# A nanobody against a Rhizobium DUF6894 protein

The target is a DUF6894 domain-containing protein from an unclassified Rhizobium, and the sequence used may be just one domain of it. Its binding site spans strands, neighbouring loops and a helical face.

Target sequence: MPIYFLHIRHSDSVDEDLEGASFDTLDEATSNAAGALRELVAQNLRAARQIDIYGIEITDPTGAVVASVSVEDAVLRELYQKDR

Starting nanobody: EVQLVESGGGLVQPGGSLRLSCAASGVTSGFNSMGWFRQAPGKGREFVATHRILGNTDRTNYADSVKGRFTISRDNAGNSVYLQMNSLRAEDTAVYYCLFRGFRDDTSPSLEKYWGQGTQVTVSS

Modelled complex:
């Protein structure tokens, strides 16, 4: 199974995913990244902290960026689309 | 102040077992991960296992080289992580590092990484 790394982008830095995870497909890794973004935003909201998370860059083991997911798409668009 | 306290390393014969422990303090209980990396002499730091808390669910991941032999677990409070290492082999010899990745219990909006100082595991006959 391919291994992907889900790096979290902040305004001034990137929090590198040193652990990685195996996924059957890039689409599965992208869906997992979207879920992770939703949880991270929710944690900041519950703690009344400033939200400084902008997205996730997905890389393969060589470091190549193979996908990205934005907070706007993962949190805002998905929630409003599902409410229909 | 975030602090990580590691224990449980030592010398063991092939086929033996060890249990590593790492306790974190000064952290929030929200989204975080606690896991283990290892570094053998002359090699880079290698992922071993992680336990990630994500809302109401948790997720574990293992390096292929340790699947079926190592088991990661966390205590009820989620601030301590354990690595049960069974069927140890010579290639498991390394310094094992605990990693905590999560938010501090302050106003910082960014995830942080905290490493332990490491504990030596030596598998030798």
């Amino acid at each position: 199974m391919p291994i992907y790394f889900l790096h979290i982008r902040h305004s001034d830095s990137v929090d590198e995913d040193l652990e990685g995870a195996s996924f059957d497909t890039l689409d599965e890794a992208t869906s997992n990244a979207a879920g992770a973004l939703r949880e991270l935003v929710a944690q900041n909201l519950r703690a009344a902290r400033q939200i400084d998370i902008y997205g996730i860059e997905i890389t393969d083991p060589t470091g190549a960026v193979v996908a990205s997911v934005s907070v706007e798409d993962a949190v805002l668009r998905e929630l409003y689309q599902k409410d229909r | 102040e975030v602090q990580l306290v590691e224990s449980g390393g030592g010398l063991v014969q092939p086929g033996g077992s060890l249990r590593l422990s790492c306790a974190a303090s000064g952290v929030t209980s929200g989204f975080n991960s606690m896991g283990w990396f290892r570094q053998a002499p002359g090699k880079g730091r290698e992922f071993v296992a992680t336990h990630r808390i994500l809302g109401n669910t948790d997720r574990t991941n293992y390096a292929d080289s340790v699947k079926g032999r190592f088991t990661i677990s966390r205590d009820n409070a989620g601030n301590s992580v354990y690595l049960q290492m069974n069927s140890l082999r010579a290639e498991d010899t390394a310094v094992y590092y605990c990693l905590f990745r999560g938010f501090r219990d302050d106003t910082s909006p960014s995830l942080e990484k905290y490493w332990g100082q490491g504990t030596q595991v030596t598998v030798s006959s």

All structures and outcomes here come from computation, with no experimental measurement. Residues are numbered sequentially along each chain, without an antibody numbering scheme. Replacements are always in the binder, and each variant is built from and compared with the incumbent, the best design so far.

## The three CDRs at the interface

Does the T28A variant bind less well than the starting design? No, it is predicted to bind about as well. Neither threonine nor alanine at this CDR1 position makes steady contact with the target, which probably explains the tolerance. Binder F103 loses its contact with target N44 at no evident cost, and the starting design remains the incumbent.

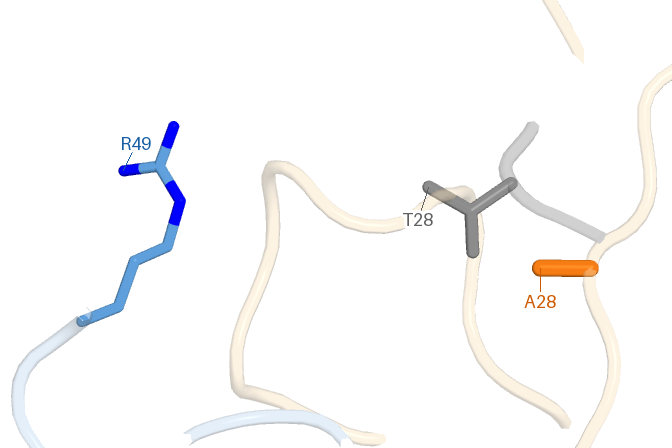
T28A near target R49, with the old side chain in gray, the new one in orange and target residues in blue. These views use one predicted model apiece and draw its polar contacts as dashes; the text goes by what most predictions agree on, which may be fewer bonds.

Does T50E increase binding, decrease it or leave it unchanged? Predicted binding decreases sharply. In CDR2, T50 lies against target E19 and hydrogen bonds to it. The variant cannot be placed reliably on the target, plausibly because a longer, negatively charged side chain both crowds and repels that glutamate.

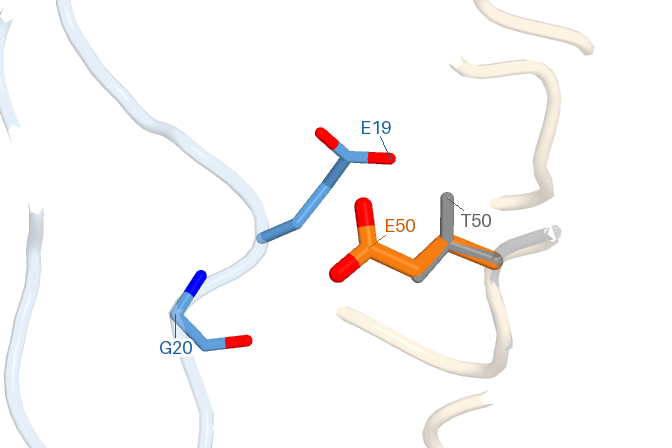
T50E, laid onto the earlier design's pose, with target E19 and G20.

Is G30P + P109V a better, worse or equivalent binder? A worse one, by prediction. G30 in CDR1 only grazes target Q43, and proline makes no steady contact. In CDR3, position 109 trades target Q50 and D52 for R49. Binder R101 gains a hydrogen bond to the target's E16 backbone, but K113 and W115 both lose touch with target L18. Adding one proline and removing another may reshape both loops, and either change could be responsible.

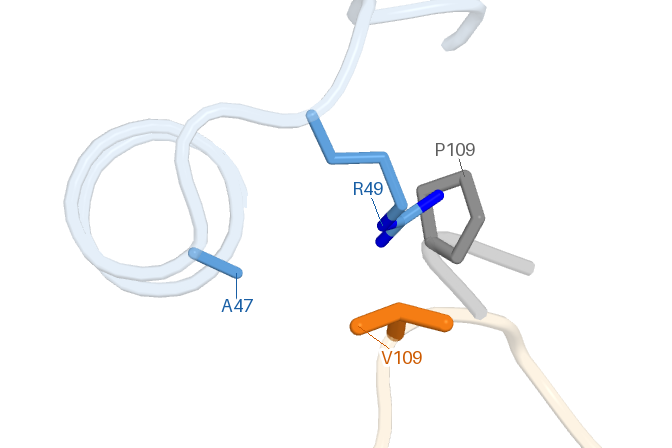
P109V with target A47 and R49, the old binder laid onto the new pose.

Is complex formation favoured or disfavoured by S33D + P109Y? It is predicted to be strongly disfavoured, and no dependable binding pose emerges. S33 in CDR1 hydrogen bonds to target E19, so aspartate would put like charges together. Tyrosine also adds bulk where P109 rests on target Q50 and D52, so the charge cannot be singled out.

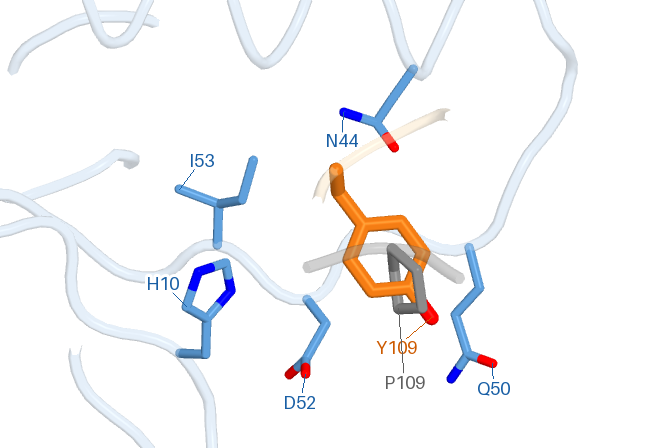
P109Y with target H10, N44, Q50, D52 and I53.

Is F31P + L54R an upgrade? No, it is a large predicted downgrade, with no convincing placement on the target. In the incumbent, F31 of CDR1 rests on target L40, and L54 of CDR2 on target E39. Arginine might seem a good match for that glutamate, but the pair removes two hydrophobic contacts with the helix, and proline may distort CDR1.

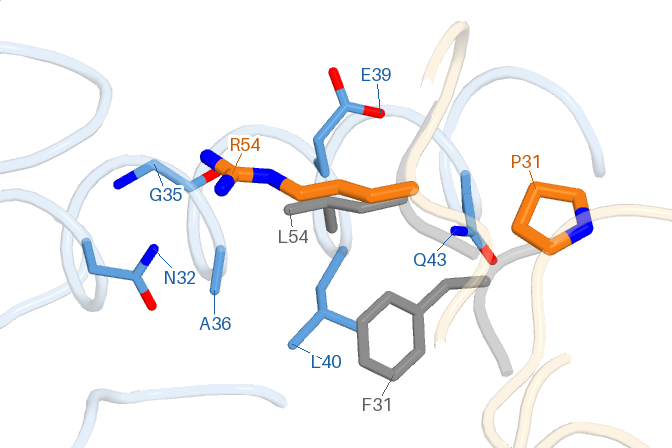
L54R and F31P, laid onto the earlier design's pose, with target residues including A36, E39 and L40.

Is the G30P + F103N variant a weaker or stronger partner? Much weaker, the modelling suggests, and its pose is uncertain. F103 in CDR3 lies against target L40, N44 and R49, a surface that the small, polar asparagine probably cannot cover. G30P again restricts a flexible position near target Q43 and may share the blame.

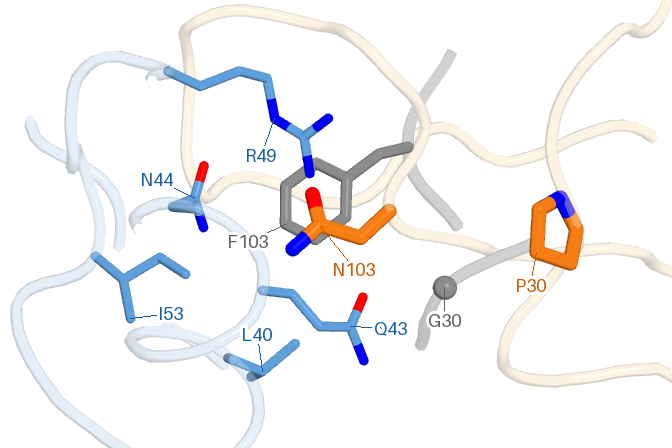
F103N and G30P, laid onto the earlier design's pose, with target residues including L40, Q43, N44 and R49.

## The target's helix and acidic residues

Does the F31Y + K113R variant bind less well than the incumbent? No, it is predicted to bind far better, and it becomes the incumbent. In CDR3, R113 keeps the lysine's salt bridge to target D15, hydrogen bond to the E16 backbone and contact with L18, and adds a salt bridge to E19. Its broad guanidinium group seems well suited to spanning two acids.

The pose also shifts. Position 31 moves from target L40 to A36, and its backbone hydrogen bonds to target E39. Binder L54 reaches target N32 and G35, while binder R101 loses its salt bridge to target D17. The credit belongs to the pair.

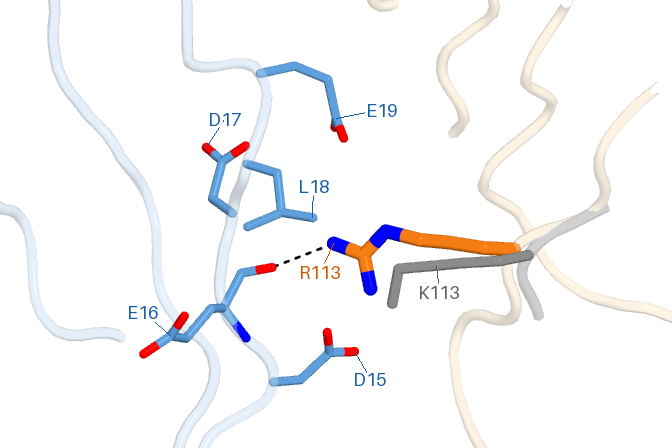
K113R with target D15 through E19, the old binder laid onto the new pose.

Is binding increased, decreased or unchanged by S110R? Increased, according to the prediction, so this replacement is carried forward. In the incumbent, S110 of CDR3 has no steady partner. Arginine is long enough to lie against target H10 and form salt bridges with D12 and D52, which likely accounts for the gain. Binder R59 also picks up a hydrogen bond to the target's S22 backbone.

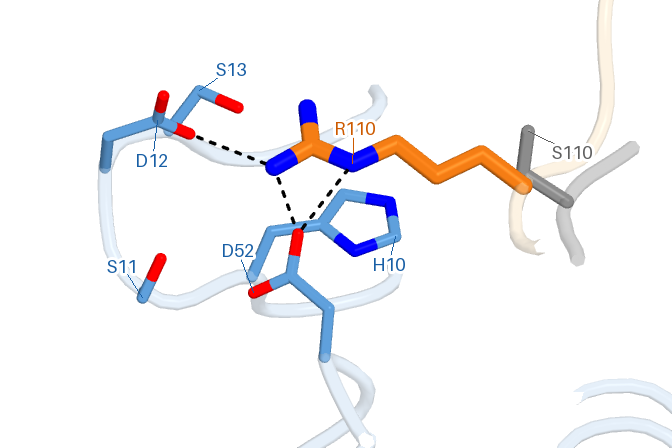
S110R with target H10, S11, D12, S13 and D52.

Does Y31V + R52K + F103R + S108T make a better, worse or equivalent binder? A better one in the model, and all four replacements join the incumbent. V31 gives up the backbone hydrogen bond to target E39 but nestles against A36, E39 and L40. In CDR2, R52 pairs only with target D17, whereas K52 bridges D17 and E19 and touches G20 and A21.

In CDR3, R103 exchanges contact with target L40 for hydrogen bonds to Q43 and N44. T108 loses the serine's backbone hydrogen bond to target Q43 and only brushes N44. Elsewhere, binder L54 moves onto the hydrophobic target residues L6 and F23, and binder T57 hydrogen bonds to target N32. This comparison cannot apportion the gain.

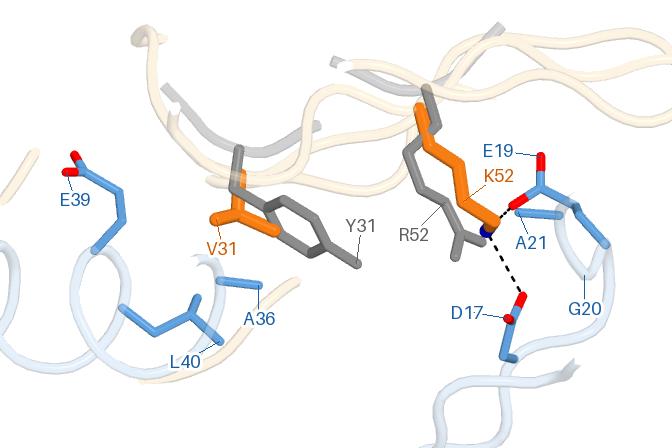
R52K and Y31V with target residues including D17, E19, A36, E39 and L40.

Does the reversion R103F favour or disfavour complex formation? It disfavours it, by prediction. Phenylalanine contacts target L40, Q43 and I53 but cannot make arginine's hydrogen bonds to Q43 and N44. The backbone hydrogen bonds from binder T107 to target R49 and from binder P109 to target N44 also vanish. Despite new bonds elsewhere, this polar network appears worth more than the ring's packing.

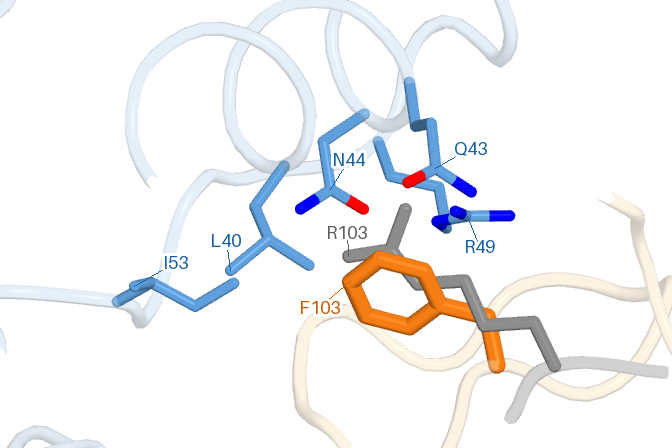
R103F with target L40, Q43, N44, R49 and I53.

Is V31Y + R103Y + T107G + L111A an upgrade? No, a predicted downgrade. Y31 touches target I8, A36 and L40, while Y103 rests on L40 without arginine's hydrogen bonds. In CDR3, G107 loses the backbone bond to target R49, and the small A111 touches D15 instead of I8 and L40. Binder S33 and T50 also release target E19. Any of these losses could contribute.

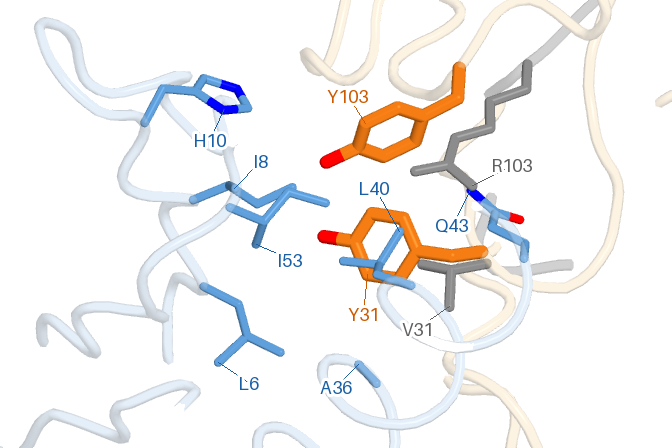
V31Y and R103Y with target residues including I8, A36, L40 and Q43.

Is the R110E variant a weaker or stronger partner? Weaker, as modelled. R110 lies on target H10, hydrogen bonds to S13 and pairs with D12 and D52. Glutamate gives all of this up, probably repelled by the two aspartates, and pairs with target R49 instead. That salt bridge apparently falls short, particularly as binder R103 also loses its bonds to target Q43 and N44.

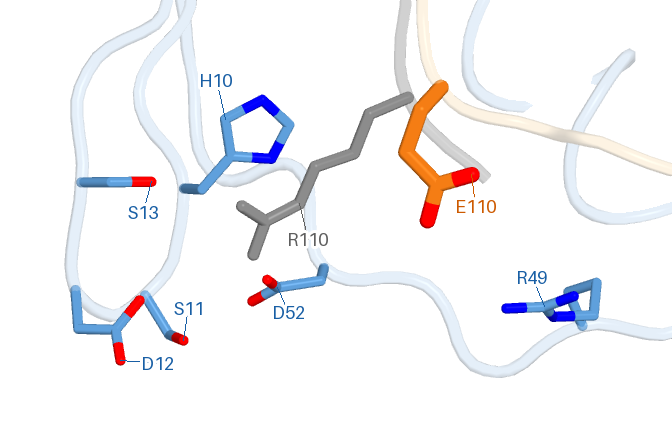
R110E with target residues including H10, D12, R49 and D52.

## CDR1, CDR2 and the target's E19 loop

Does the S33N + L54I variant bind less well than the incumbent? Yes, it is expected to bind far less well. The larger asparagine fails to keep serine's hydrogen bond to target E19. Isoleucine, which branches closer to the backbone than leucine, holds target L6 but trades F23 and A36 for N32. Binder V31 also comes away from the helix, so even these modest changes seem to upset the fit.

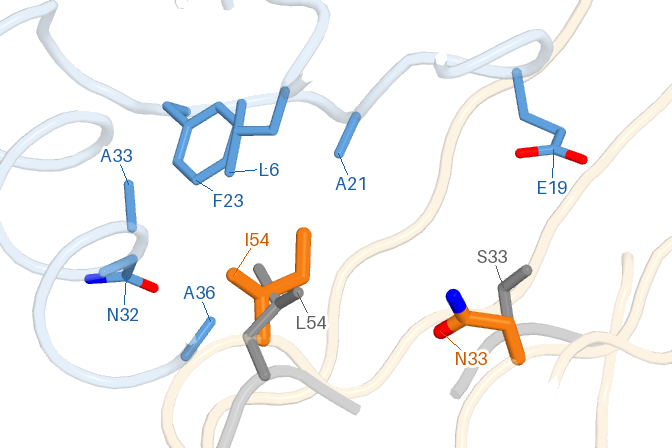
L54I and S33N with target residues including L6, E19, F23, N32 and A36.

Does K52Q leave binding increased, decreased or unchanged? The computed effect is a decrease. Neutral glutamine hydrogen bonds to the target's G20 backbone but cannot replace lysine's salt bridges to D17 and E19. Binder L54 also slips off target L6. With only one residue changed, this is good evidence that position 52 benefits from a positive charge.

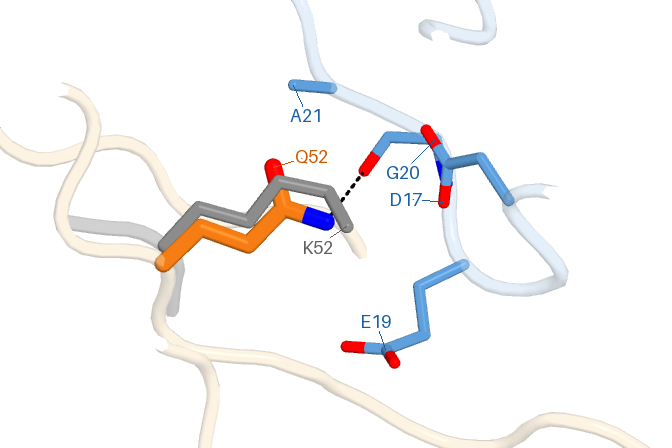
K52Q with target D17, E19, G20 and A21.

Is S33G + G35F + G55M + D106E better, worse or equivalent as a binder? Far worse in the prediction, with no reliable pose. S33G removes a hydroxyl that binds target E19, and G35F, also in CDR1, puts a ring where glycine just brushes the same residue. G55 in CDR2 is only lightly in touch with target E39, as is D106 in CDR3 with Q43 and A47. Crowding around E19 is plausible, but the four effects cannot be separated.

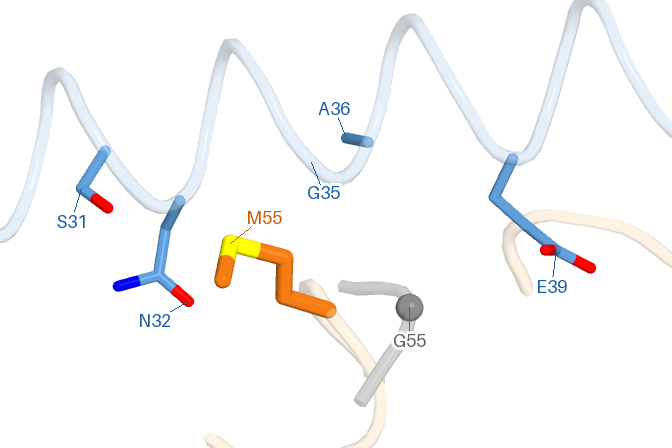
G55M with target S31, N32, G35, A36 and E39.

Is complex formation favoured or disfavoured by V31A + L54I? The model has it disfavoured. A31 makes a backbone hydrogen bond to target E39 but loses valine's packing against A36, E39 and L40. I54 keeps target A36 and hydrogen bonds to N32 through its backbone, yet leaves L6 and F23. Binder K52 also loses its salt bridge to target E19. The new hydrogen bonds seem a poor exchange for these contacts.

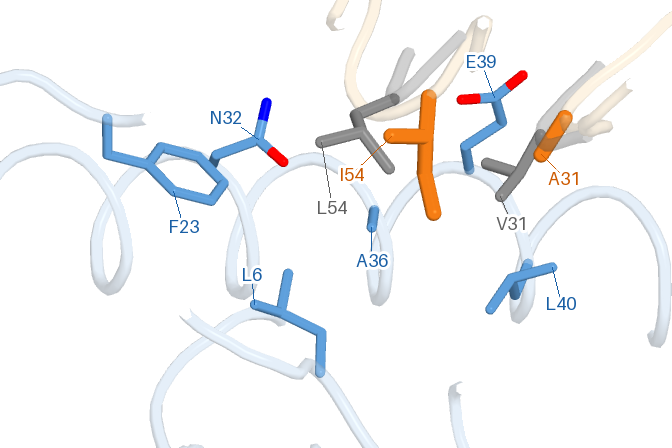
L54I and V31A with target L6, F23, N32, A36, E39 and L40.

## CDR3 and positions in the other loops

Is G30A + R110G an upgrade? No, it is predicted to be a steep downgrade. Alanine at 30 skims target E39 and Q43 just as glycine does. G110 retains only a faint contact with target H10, losing the links to D12, S13 and D52, and binder R59 leaves target A21 and E28. Given the other results at 110, the missing arginine is the likelier cause, though G30A may contribute.

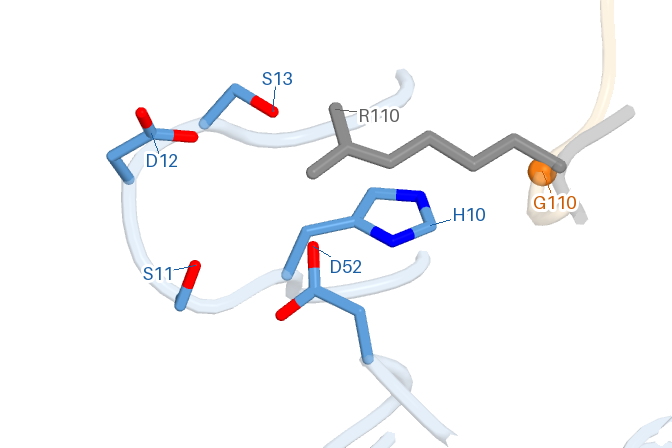
R110G with target H10, S11, D12, S13 and D52.

Is the G35D + L111G variant a weaker or stronger partner? Much weaker, by prediction, and it adopts a different pose. Binder D35 brings a negative charge close to target E19, while G111 has no side chain to replace leucine's contacts with target I8 and L40. Repulsion and lost hydrophobic packing may both be at work.

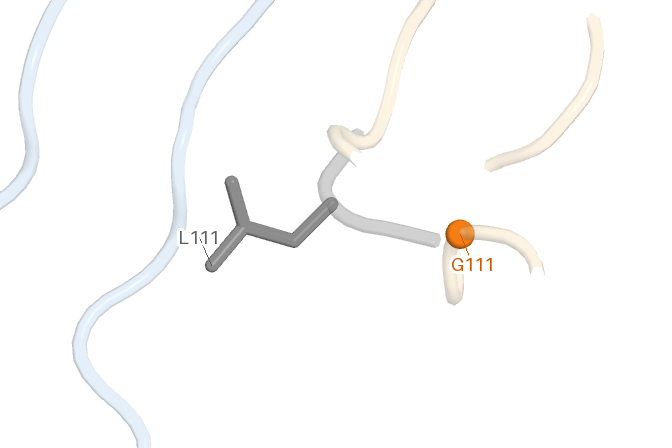
L111G, with the old binder laid onto the new pose and no target residue close enough to be drawn.

Does the T57A + R101K variant bind less well than the incumbent? No, predicted binding is about the same, and the incumbent stays. Alanine in CDR2 loses threonine's hydrogen bond to target N32, but binder R59 forms one there, perhaps compensating. In CDR3, K101 preserves arginine's salt bridge to target D15 and adds a hydrogen bond to the E16 backbone.

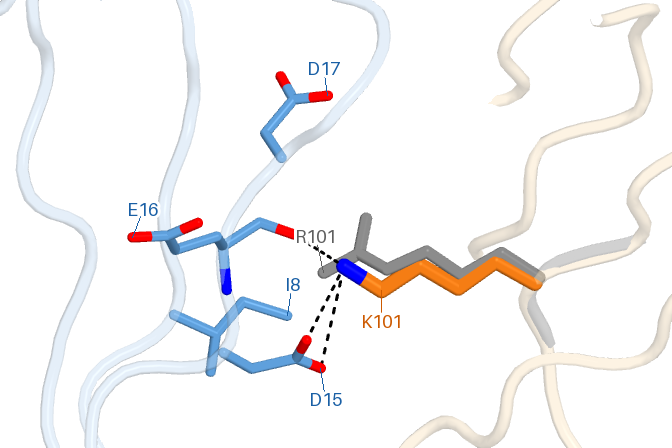
R101K with target I8, D15, E16 and D17.

## The whole interface

The best design carries F31V + R52K + F103R + S108T + S110R + K113R relative to the start. It is predicted to bind far better than the starting nanobody, and its interface is modelled with confidence.

Final nanobody: EVQLVESGGGLVQPGGSLRLSCAASGVTSGVNSMGWFRQAPGKGREFVATHKILGNTDRTNYADSVKGRFTISRDNAGNSVYLQMNSLRAEDTAVYYCLFRGRRDDTTPRLERYWGQGTQVTVSS

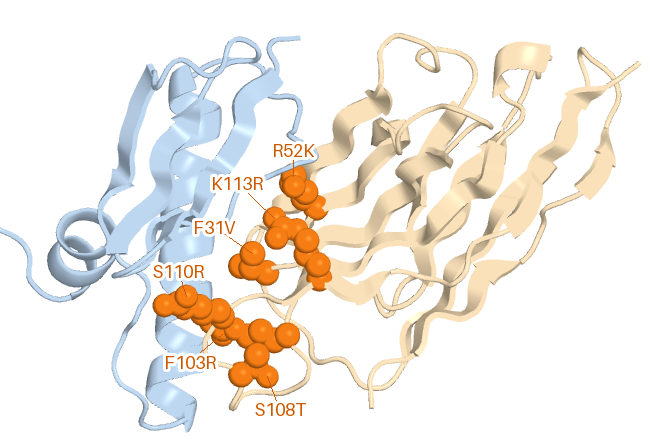
The final complex, with the target in pale blue, the binder in pale orange and the side chains that differ from the start as orange spheres.

The predictions favour positive side chains facing the target's acids. Binder R110 pairs with target D12 and D52, K52 with D17 and E19, and R101 and R113 with D15. Single replacements give the clearest support for the charges at 110 and 52, while 101 appears to accept lysine too. Around target E19, the favoured arrangement is small hydroxyl side chains at binder 33 and 50 and glycine at 35, with framework F37 and F47 alongside.

On the helical side, the predictions prefer arginine to phenylalanine at binder 103, where it hydrogen bonds to target Q43 and N44. Hydrophobic packing comes from binder V31 on target A36 and L40, L54 on L6, F23 and A36, and L111 on I8 and L40, although these positions are only changed in combinations. Binder 28 and 57 appear to tolerate alanine.

Above all, the predictions argue against acidic side chains near target E19 or the D12 and D52 pair. More tentatively, they disfavour extra bulk beside target E19, proline at binder 30 or 31, isoleucine at 54, and trimming 31 or 111 to alanine or, at 111, glycine.